Engineer: The target is a response regulator transcription factor from Cephaloticoccus sp., possibly just one domain of it.

Target sequence: MLSFGSESKSVAAPATLAPTMSWRDFSASAAINAPLLEKLSPAEQAVALQLAQGLSNAEIARVLGKSKFTVKSQVSSILIKLGVASRTKLIVLLR

Starting minibinder sequence: SPQRPIHDLIMQVMAPKYAGLLSLARKSKDGRIRRRAKRKMARINRIMGIVEKFIREKPAEVKELYDLLMRTGDKMLVVKKLIRMALAAQ

Backbone model:
């Protein structure tokens, strides 16, 4: 059960948590995006796949056990390696 | 809620491992290595299905794991225990 991110509820207390990517969603995205991901290190691939699911840098940092600074640096590296100008274009590319 | 941090923890361990295996399965010049990587990926997929079910269905046990994580700070100890408990509960 996932707790939710909107504020509080008698019954629906779980509604306030940020979205969590299931393993099925992660592994399916990895398979679809594999040719592009081959340009990246395994650590960068994990970051890119979380990005593809719409997670913020803070969310990615929490999920992967990294600082937000490290994630920001890895996102920048991914943009350079994949030749895209922005995070928004990266998210579109990794669908 | 203890479920979210515990799921984050096992994702933190397994996602890079799986990504590395996927790279190996696609790029290794040795067919034996590619097939072994694919078998390891399939095993991780099965384990994660079992673990995610455990996290949903066993809140008291997940709370124990969360308390252990907060007390010890030992991420790998907690991940190994999570996997063992999830497999035993199946």
């Amino acid at each position: 059960m996932l707790s939710f991110g909107s504020e509080s509820k008698s019954v629906a207390a779980p509604a306030t948590l940020a979205p969590t990517m299931s393993w099925r969603d992660f592994s399916a995205s990895a398979a679809i995006n594999a040719p592009l991901l081959e340009k990246l290190s395994p650590a960068e691939q994990a970051v890119a796949l979380q990005l593809a699911q719409g997670l913020s840098n803070a969310e990615i940092a929490r999920v992967l056990g990294k600082s937000k600074f490290t994630v920001k640096s890895q996102v920048s590296s991914i943009l350079i390696k994949l030749g895209v100008a922005s995070r928004t274009k990266l998210i579109v590319l990794l669908r | 809620s203890p479920q979210r941090p515990i799921h984050d923890l096992i994702m933190q361990v397994m996602a890079p491992k799986y990504a590395g295996l996927l790279s190996l399965a696609r790029k290794s010049k040795d067919g034996r290595i590619r097939r072994r990587a694919k078998r390891k990926m399939a095993r991780i997929n099965r384990i994660m299905g079992i673990v995610e079910k455990f996290i949903r269905e066993k809140p008291a046990e997940v709370k124990e794991l969360y308390d252990l994580l907060m007390r010890t700070g030992d991420k790998m100890l907690v991940v190994k225990k999570l996997i063992r408990m999830a497999l035993a509960a199946q």

Analyst: Every structure and outcome here is a computed prediction, with no assay behind it.

Engineer: The first trial changes the binder from S to L at position 1 and D to E at position 8. S1 has no steady contact, while D8 forms a salt bridge with target R62 and rests against V63. What happens?

Analyst: The modelled interaction is about the same, so the starting design stays. The pose shifts, but L1 finds no steady partner and E8 keeps the salt bridge and V63 contact, probably because it preserves the charge.

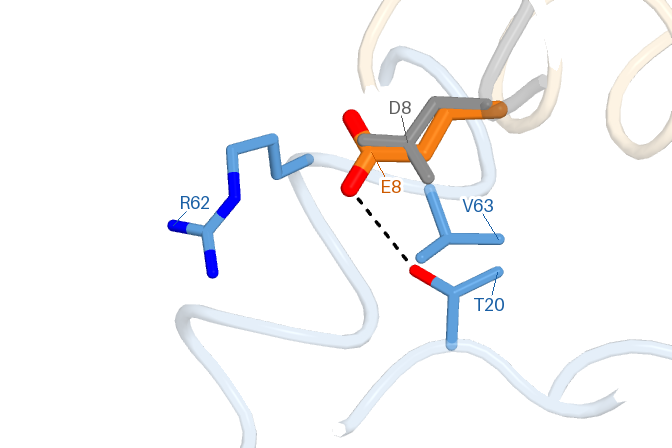
D to E at position 8, with the old side chain gray, the new one orange, and target T20, R62 and V63 blue. These views use one predicted model apiece and draw its polar contacts as dashes; a bond that most other predictions lack is treated as absent in the text.

Engineer: What about Y to L at position 18 and E to Q at position 52? Y18 lies against target W23, F26 and S27, and E52 touches W23 and hydrogen-bonds to its backbone.

Analyst: That variant is predicted to bind far more weakly, and no reliable pose emerges. Leucine may cover the aromatic patch less well than tyrosine, though either mutation could be responsible.

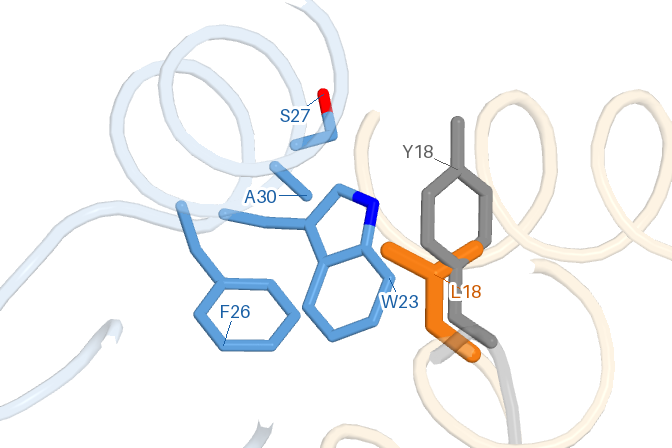
Y to L at position 18, near target W23, F26 and S27.

Engineer: Next is D to A at position 8 with L to W at position 22. D8 pairs with target R62, and L22 sits against target A30 and A34.

Analyst: The calculation disfavors it. A8 loses the salt bridge and only grazes the target. W22 adds target A31, but binder R4 loses a backbone hydrogen bond and binder R26 leaves target P35. The bulky ring may nudge the helix out of place.

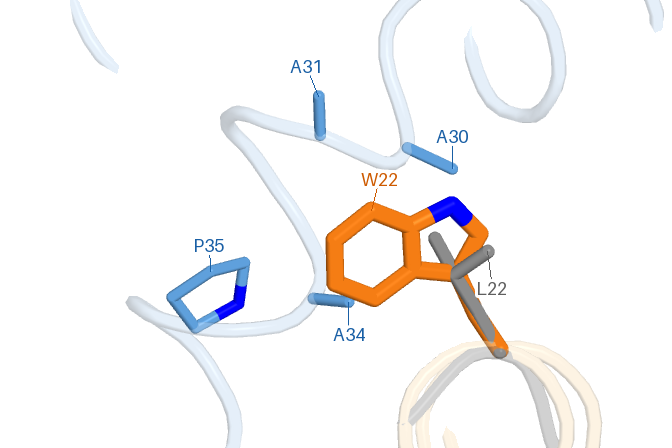
L to W at position 22 beside target A30, A31 and A34, with the old binder overlaid on the new pose.

Engineer: And R to E at position 4 with M to S at position 11? R4 hydrogen-bonds to target T20 and the A18 backbone, close to the like charge of R62. M11 contacts target W23.

Analyst: This is expected to be a weaker binder. The pose moves, and both new residues only brush the target. Removing the charge repulsion apparently cannot make up for the lost hydrogen bonds and hydrophobic packing.

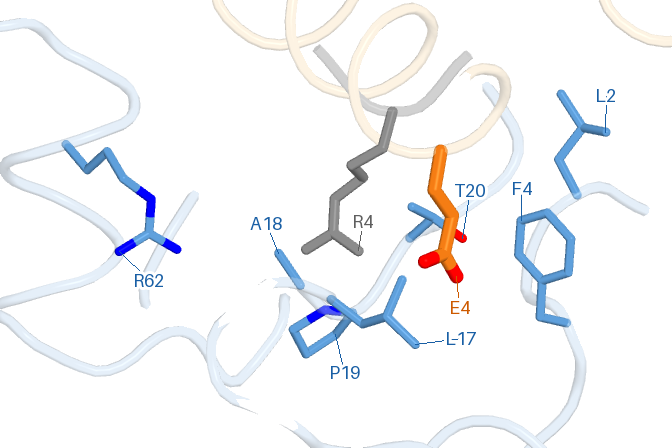
R to E at position 4, near target A18, T20 and R62.

Engineer: How about M to L at position 14 and A to L at position 19? M14 touches target W23, and A19 touches target Q45.

Analyst: The pair is predicted to bind more tightly and becomes the best design so far. L14 stays on W23, while L19 reaches target F26, Q45, A46 and L49. Filling that largely hydrophobic space is the likely gain, although neither mutation is tested alone.

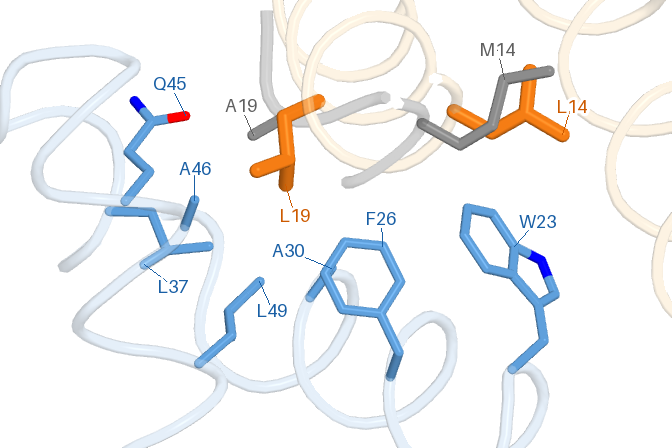
M to L at position 14 and A to L at position 19, with target W23, F26, Q45, A46 and L49.

Engineer: On that design, take M to F at position 48 and E to D at position 52. Both old residues touch target W23, and E52 hydrogen-bonds to its backbone.

Analyst: Predicted binding is essentially unchanged, so neither is kept. F48 still meets W23, while the shorter D52 has no steady contact. The E52 hydrogen bond may be dispensable, or the phenylalanine may offset its loss.

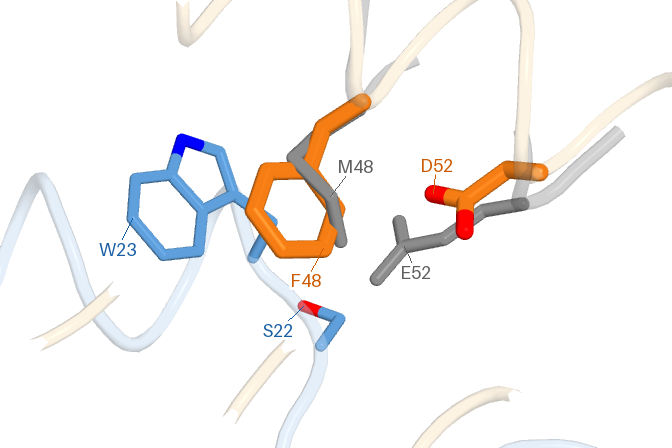
M to F at position 48 and E to D at position 52, beside target S22 and W23.

Engineer: Then comes Q to R at position 12 with A to F at position 15. Q12 hydrogen-bonds to the target's V63 backbone and touches V63 and L64. A15 touches target F26.

Analyst: The modelled interaction gets stronger, and both mutations carry forward. R12 hydrogen-bonds to the backbone of both R62 and V63, where a helix ends and free carbonyls should suit arginine. F15 spreads across target W23, F26, Q50, V63 and L64, probably burying more hydrophobic surface. Either or both could explain the gain.

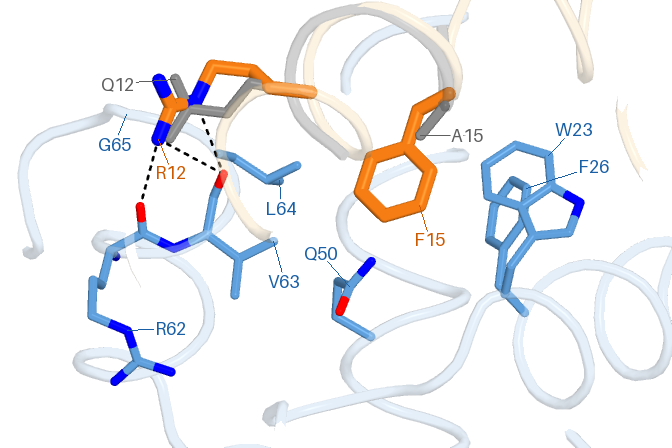
Q to R at position 12 and A to F at position 15, with target W23, F26, R62, V63 and L64.

Engineer: What of L to Y at position 22 and I to P at position 44? L22 contacts target A30, and I44 contacts target W23.

Analyst: The calculation strongly disfavors this pair and gives no dependable pose. Proline could disrupt the binder's second helix, and tyrosine may be too bulky against the target's alanines.

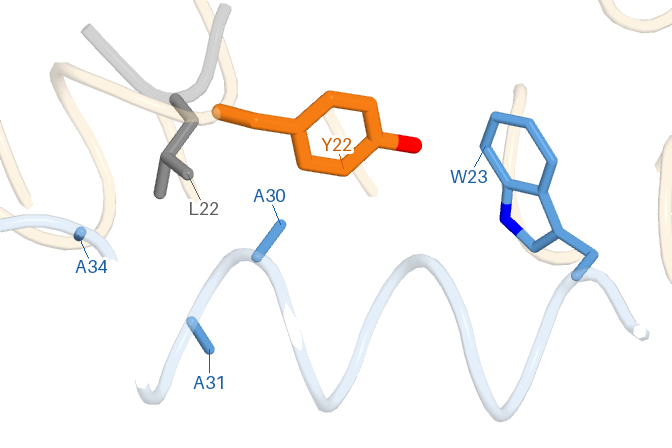
L to Y at position 22, overlaid on the earlier pose near target A30, A31 and A34.

Engineer: Now F to M at position 15 and R to Y at position 26. F15 covers the patch from target W23 and F26 to L64. R26 touches target A34 and forms a salt bridge with E38.

Analyst: This is expected to be a stronger binder, making it the best design so far. M15 keeps only W23 and F26, and Y26 keeps A34 without the salt bridge. Binder L19 gains target A46, and binder L22 gains A34. The helix may seat better, but the contacts alone don't explain the improvement.

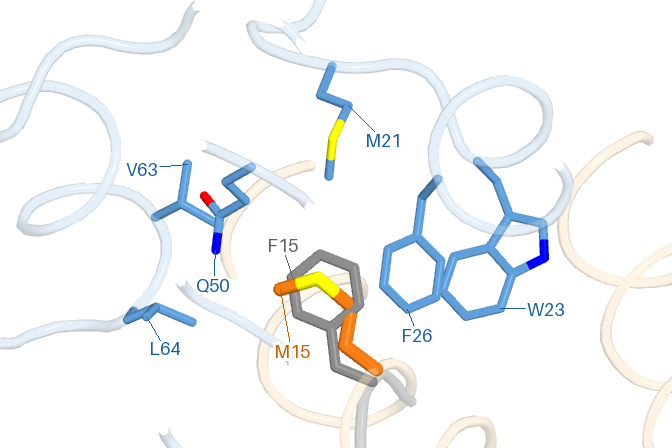
F to M at position 15, among target W23, F26, Q50, V63 and L64.

Engineer: What follows from D to E at position 8 and M to E at position 15? D8 now just rests on target V63, and M15 on target W23 and F26.

Analyst: The modelled interaction gets much weaker. E8 only grazes target T20, and binder R12 loses its hydrogen bond to the R62 backbone. E15 remains against the aromatic rings, where burying a charge is probably costly. It is the main suspect, since glutamate at position 8 was tolerated earlier.

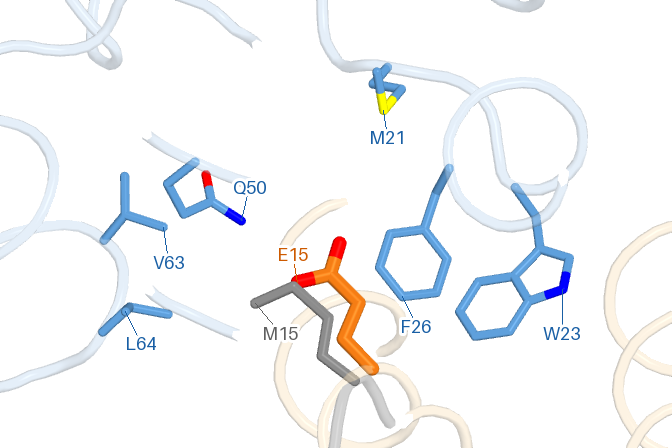
M to E at position 15, facing target W23 and F26.

Engineer: And Q to E at position 3 with D to H at position 8? Q3 touches target L17, and D8 touches target V63.

Analyst: That design is predicted to bind more weakly. E3 loses steady contact, while H8 stays on V63. A charge may suit L17 poorly, or histidine may be a worse neighbor for target R62. A new salt bridge from binder K27 to target E38 doesn't rescue it.

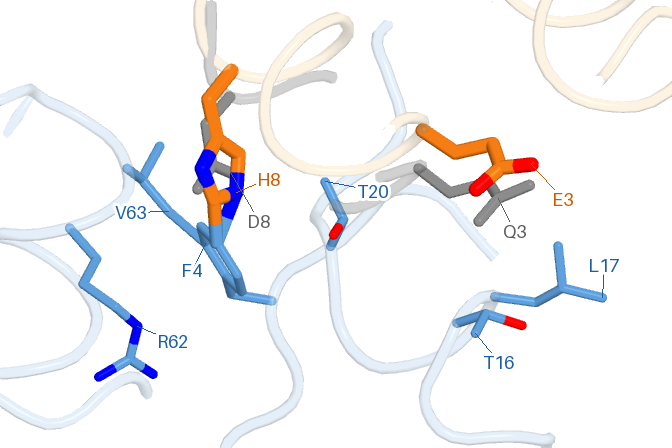
Q to E at position 3 and D to H at position 8, with target L17, R62 and V63.

Engineer: Consider D to I at position 8 and L to Q at position 14. The old residues contact target V63 and W23, respectively.

Analyst: Predicted binding becomes far weaker. Both new residues keep those partners, so the contacts don't account for it. Plausibly, polar glutamine is a poor replacement for leucine against the tryptophan ring, though losing the acid near target R62 may also matter.

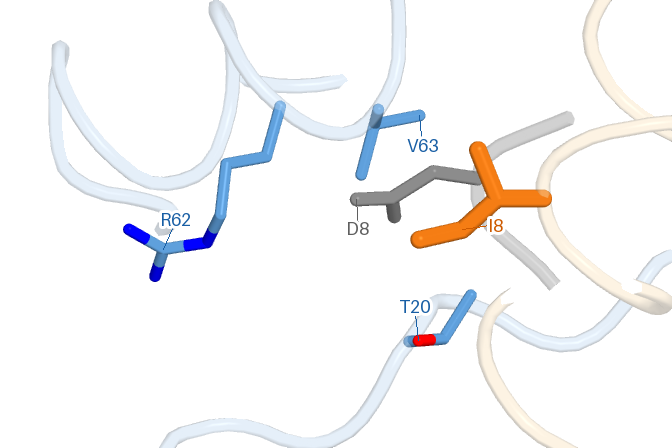
D to I at position 8, near target T20, R62 and V63.

Engineer: How do M to R at position 11 and I to L at position 44 fare? Both old residues lie against target W23.

Analyst: They are heavily disfavored by the calculation. R11 leaves W23 for target M21, hydrogen-bonding to its backbone, and L44 hardly reaches W23. A new hydrogen bond seems a poor trade for hydrophobic cover around that ring.

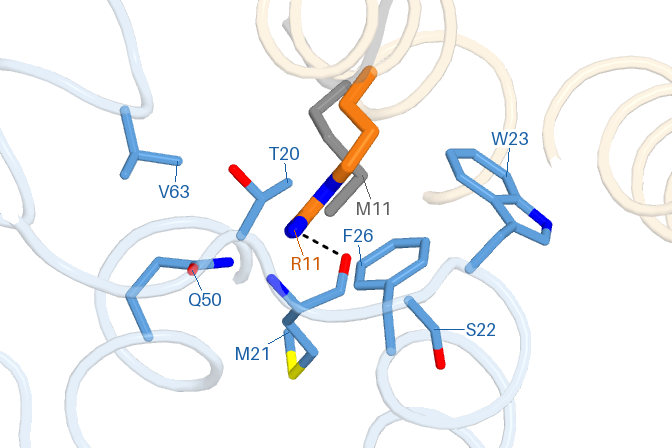
M to R at position 11, with target M21 and W23.

Engineer: What about D to E at position 8, which touches target V63, with L to A at position 14, which touches target W23?

Analyst: A much weaker binder is expected. E8 forms a salt bridge with target R62, and A14 still contacts W23. Alanine probably leaves too much space unfilled. Together with the glutamine variant, this suggests position 14 needs a sizeable hydrophobic side chain.

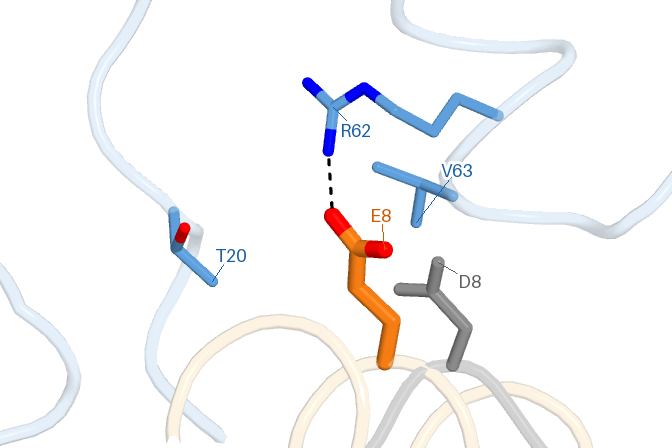
D to E at position 8, beside target R62 and V63.

Engineer: Take S to A at position 1 and Y to N at position 18. S1 just grazes target T16, while Y18 lies on target W23, F26 and S27.

Analyst: The variant is predicted to bind far more weakly, with no trustworthy pose. Position 1 tolerated leucine earlier, so the lost tyrosine is the likelier cause. Neither leucine nor asparagine offers its broad aromatic face.

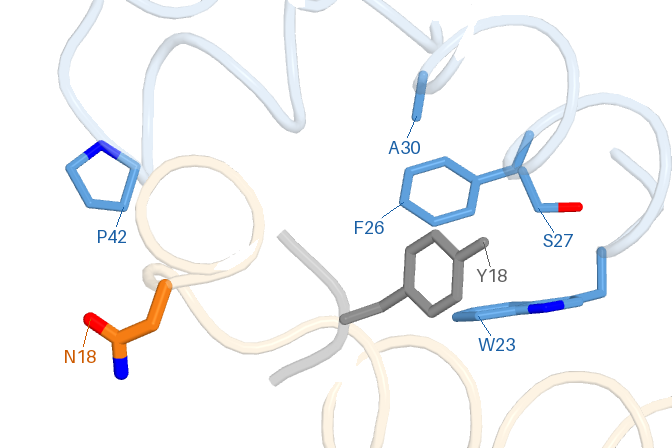
Y to N at position 18, overlaid on the earlier pose near target W23, F26 and S27.

Engineer: And L to F at position 22 with E to K at position 52? L22 contacts target A30 and A34. E52 touches target F4, S22 and W23, hydrogen-bonding to the W23 backbone.

Analyst: The modelled interaction weakens sharply, and the pose is unresolved. Each aromatic tried at position 22 appears in a disfavored pair, hinting at limited room. Lysine also reverses the charge at position 52 and cannot accept a hydrogen bond, so the cause remains uncertain.

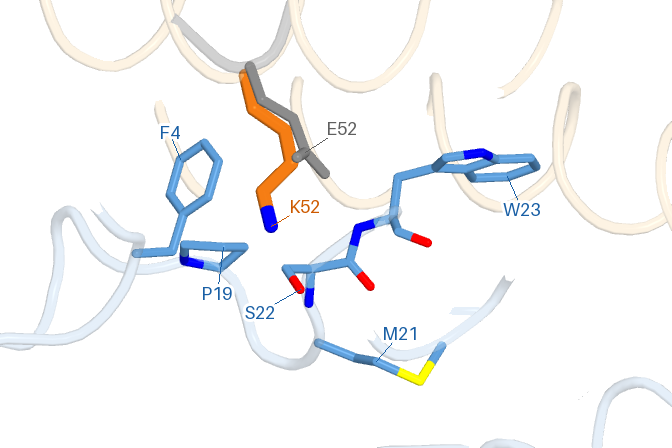
E to K at position 52, overlaid on the earlier pose near target F4, S22 and W23.

Engineer: What happens with R to Y at position 4 and R to K at position 12? R4 hydrogen-bonds to the target's A18 backbone. R12 does so at target R62 and V63, and touches L64.

Analyst: The calculation disfavors them by a wide margin. Y4 touches A18 and K12 touches L64, but those hydrogen bonds vanish. Lysine keeps the charge, so arginine's reach and forked hydrogen-bonding group may be what count, though the two losses can't be separated.

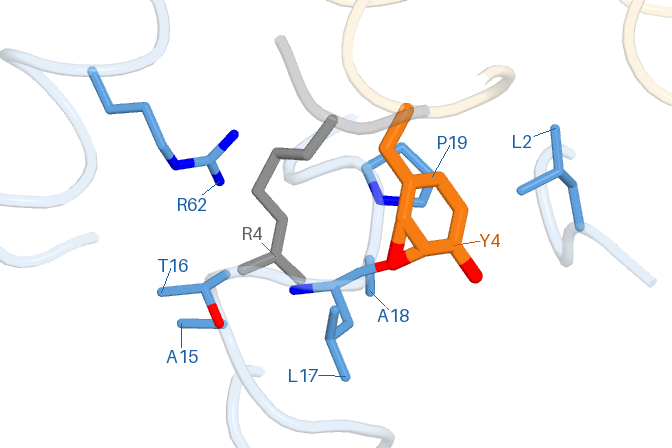
R to Y at position 4, near target A18, P19 and R62.

Engineer: Which design is best overall?

Analyst: The one from trial 9, which is predicted to bind far more tightly than the start, with a confidently modelled interface. It carries Q to R at position 12, M to L at 14, A to M at 15, A to L at 19 and R to Y at 26.

Final sequence: SPQRPIHDLIMRVLMPKYLGLLSLAYKSKDGRIRRRAKRKMARINRIMGIVEKFIREKPAEVKELYDLLMRTGDKMLVVKKLIRMALAAQ

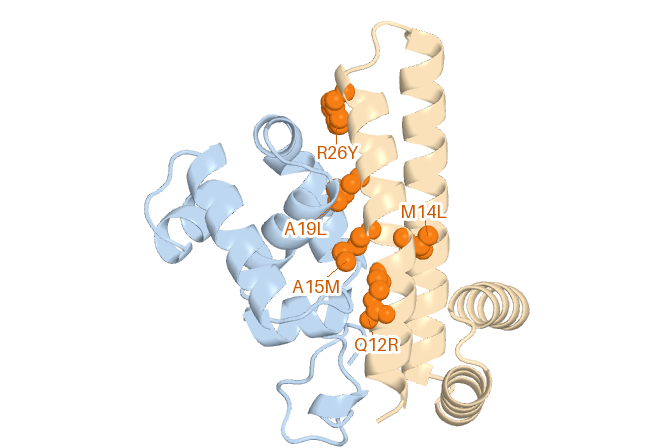
The final complex, with the target pale blue, the binder pale orange and side chains that differ from the start as orange spheres.

Engineer: So what does this target want from a binder?

Analyst: The predictions favor hydrophobic cover around target W23 and F26, supplied by binder M11, L14, M15 and Y18, with I44 and M48 meeting W23 from the second helix. Binder N45 and E52 add hydrogen bonds to W23. Farther along, they favor leucine at position 19 against target F26, Q45 and A46, leucine at 22 against A30 and A34, and Y26 beside A34. At the other end, they favor arginines at binder positions 4 and 12, bonding to the target backbone at A18 and at R62 and V63.

They disfavor designs with polar or charged residues at positions 11, 14 or 15, alanine at 14, a smaller residue at 18, aromatics at 22 or proline in the second helix. An added salt bridge does not appear to make up for poor packing. Because the mutations come in pairs, each single-position preference remains an inference.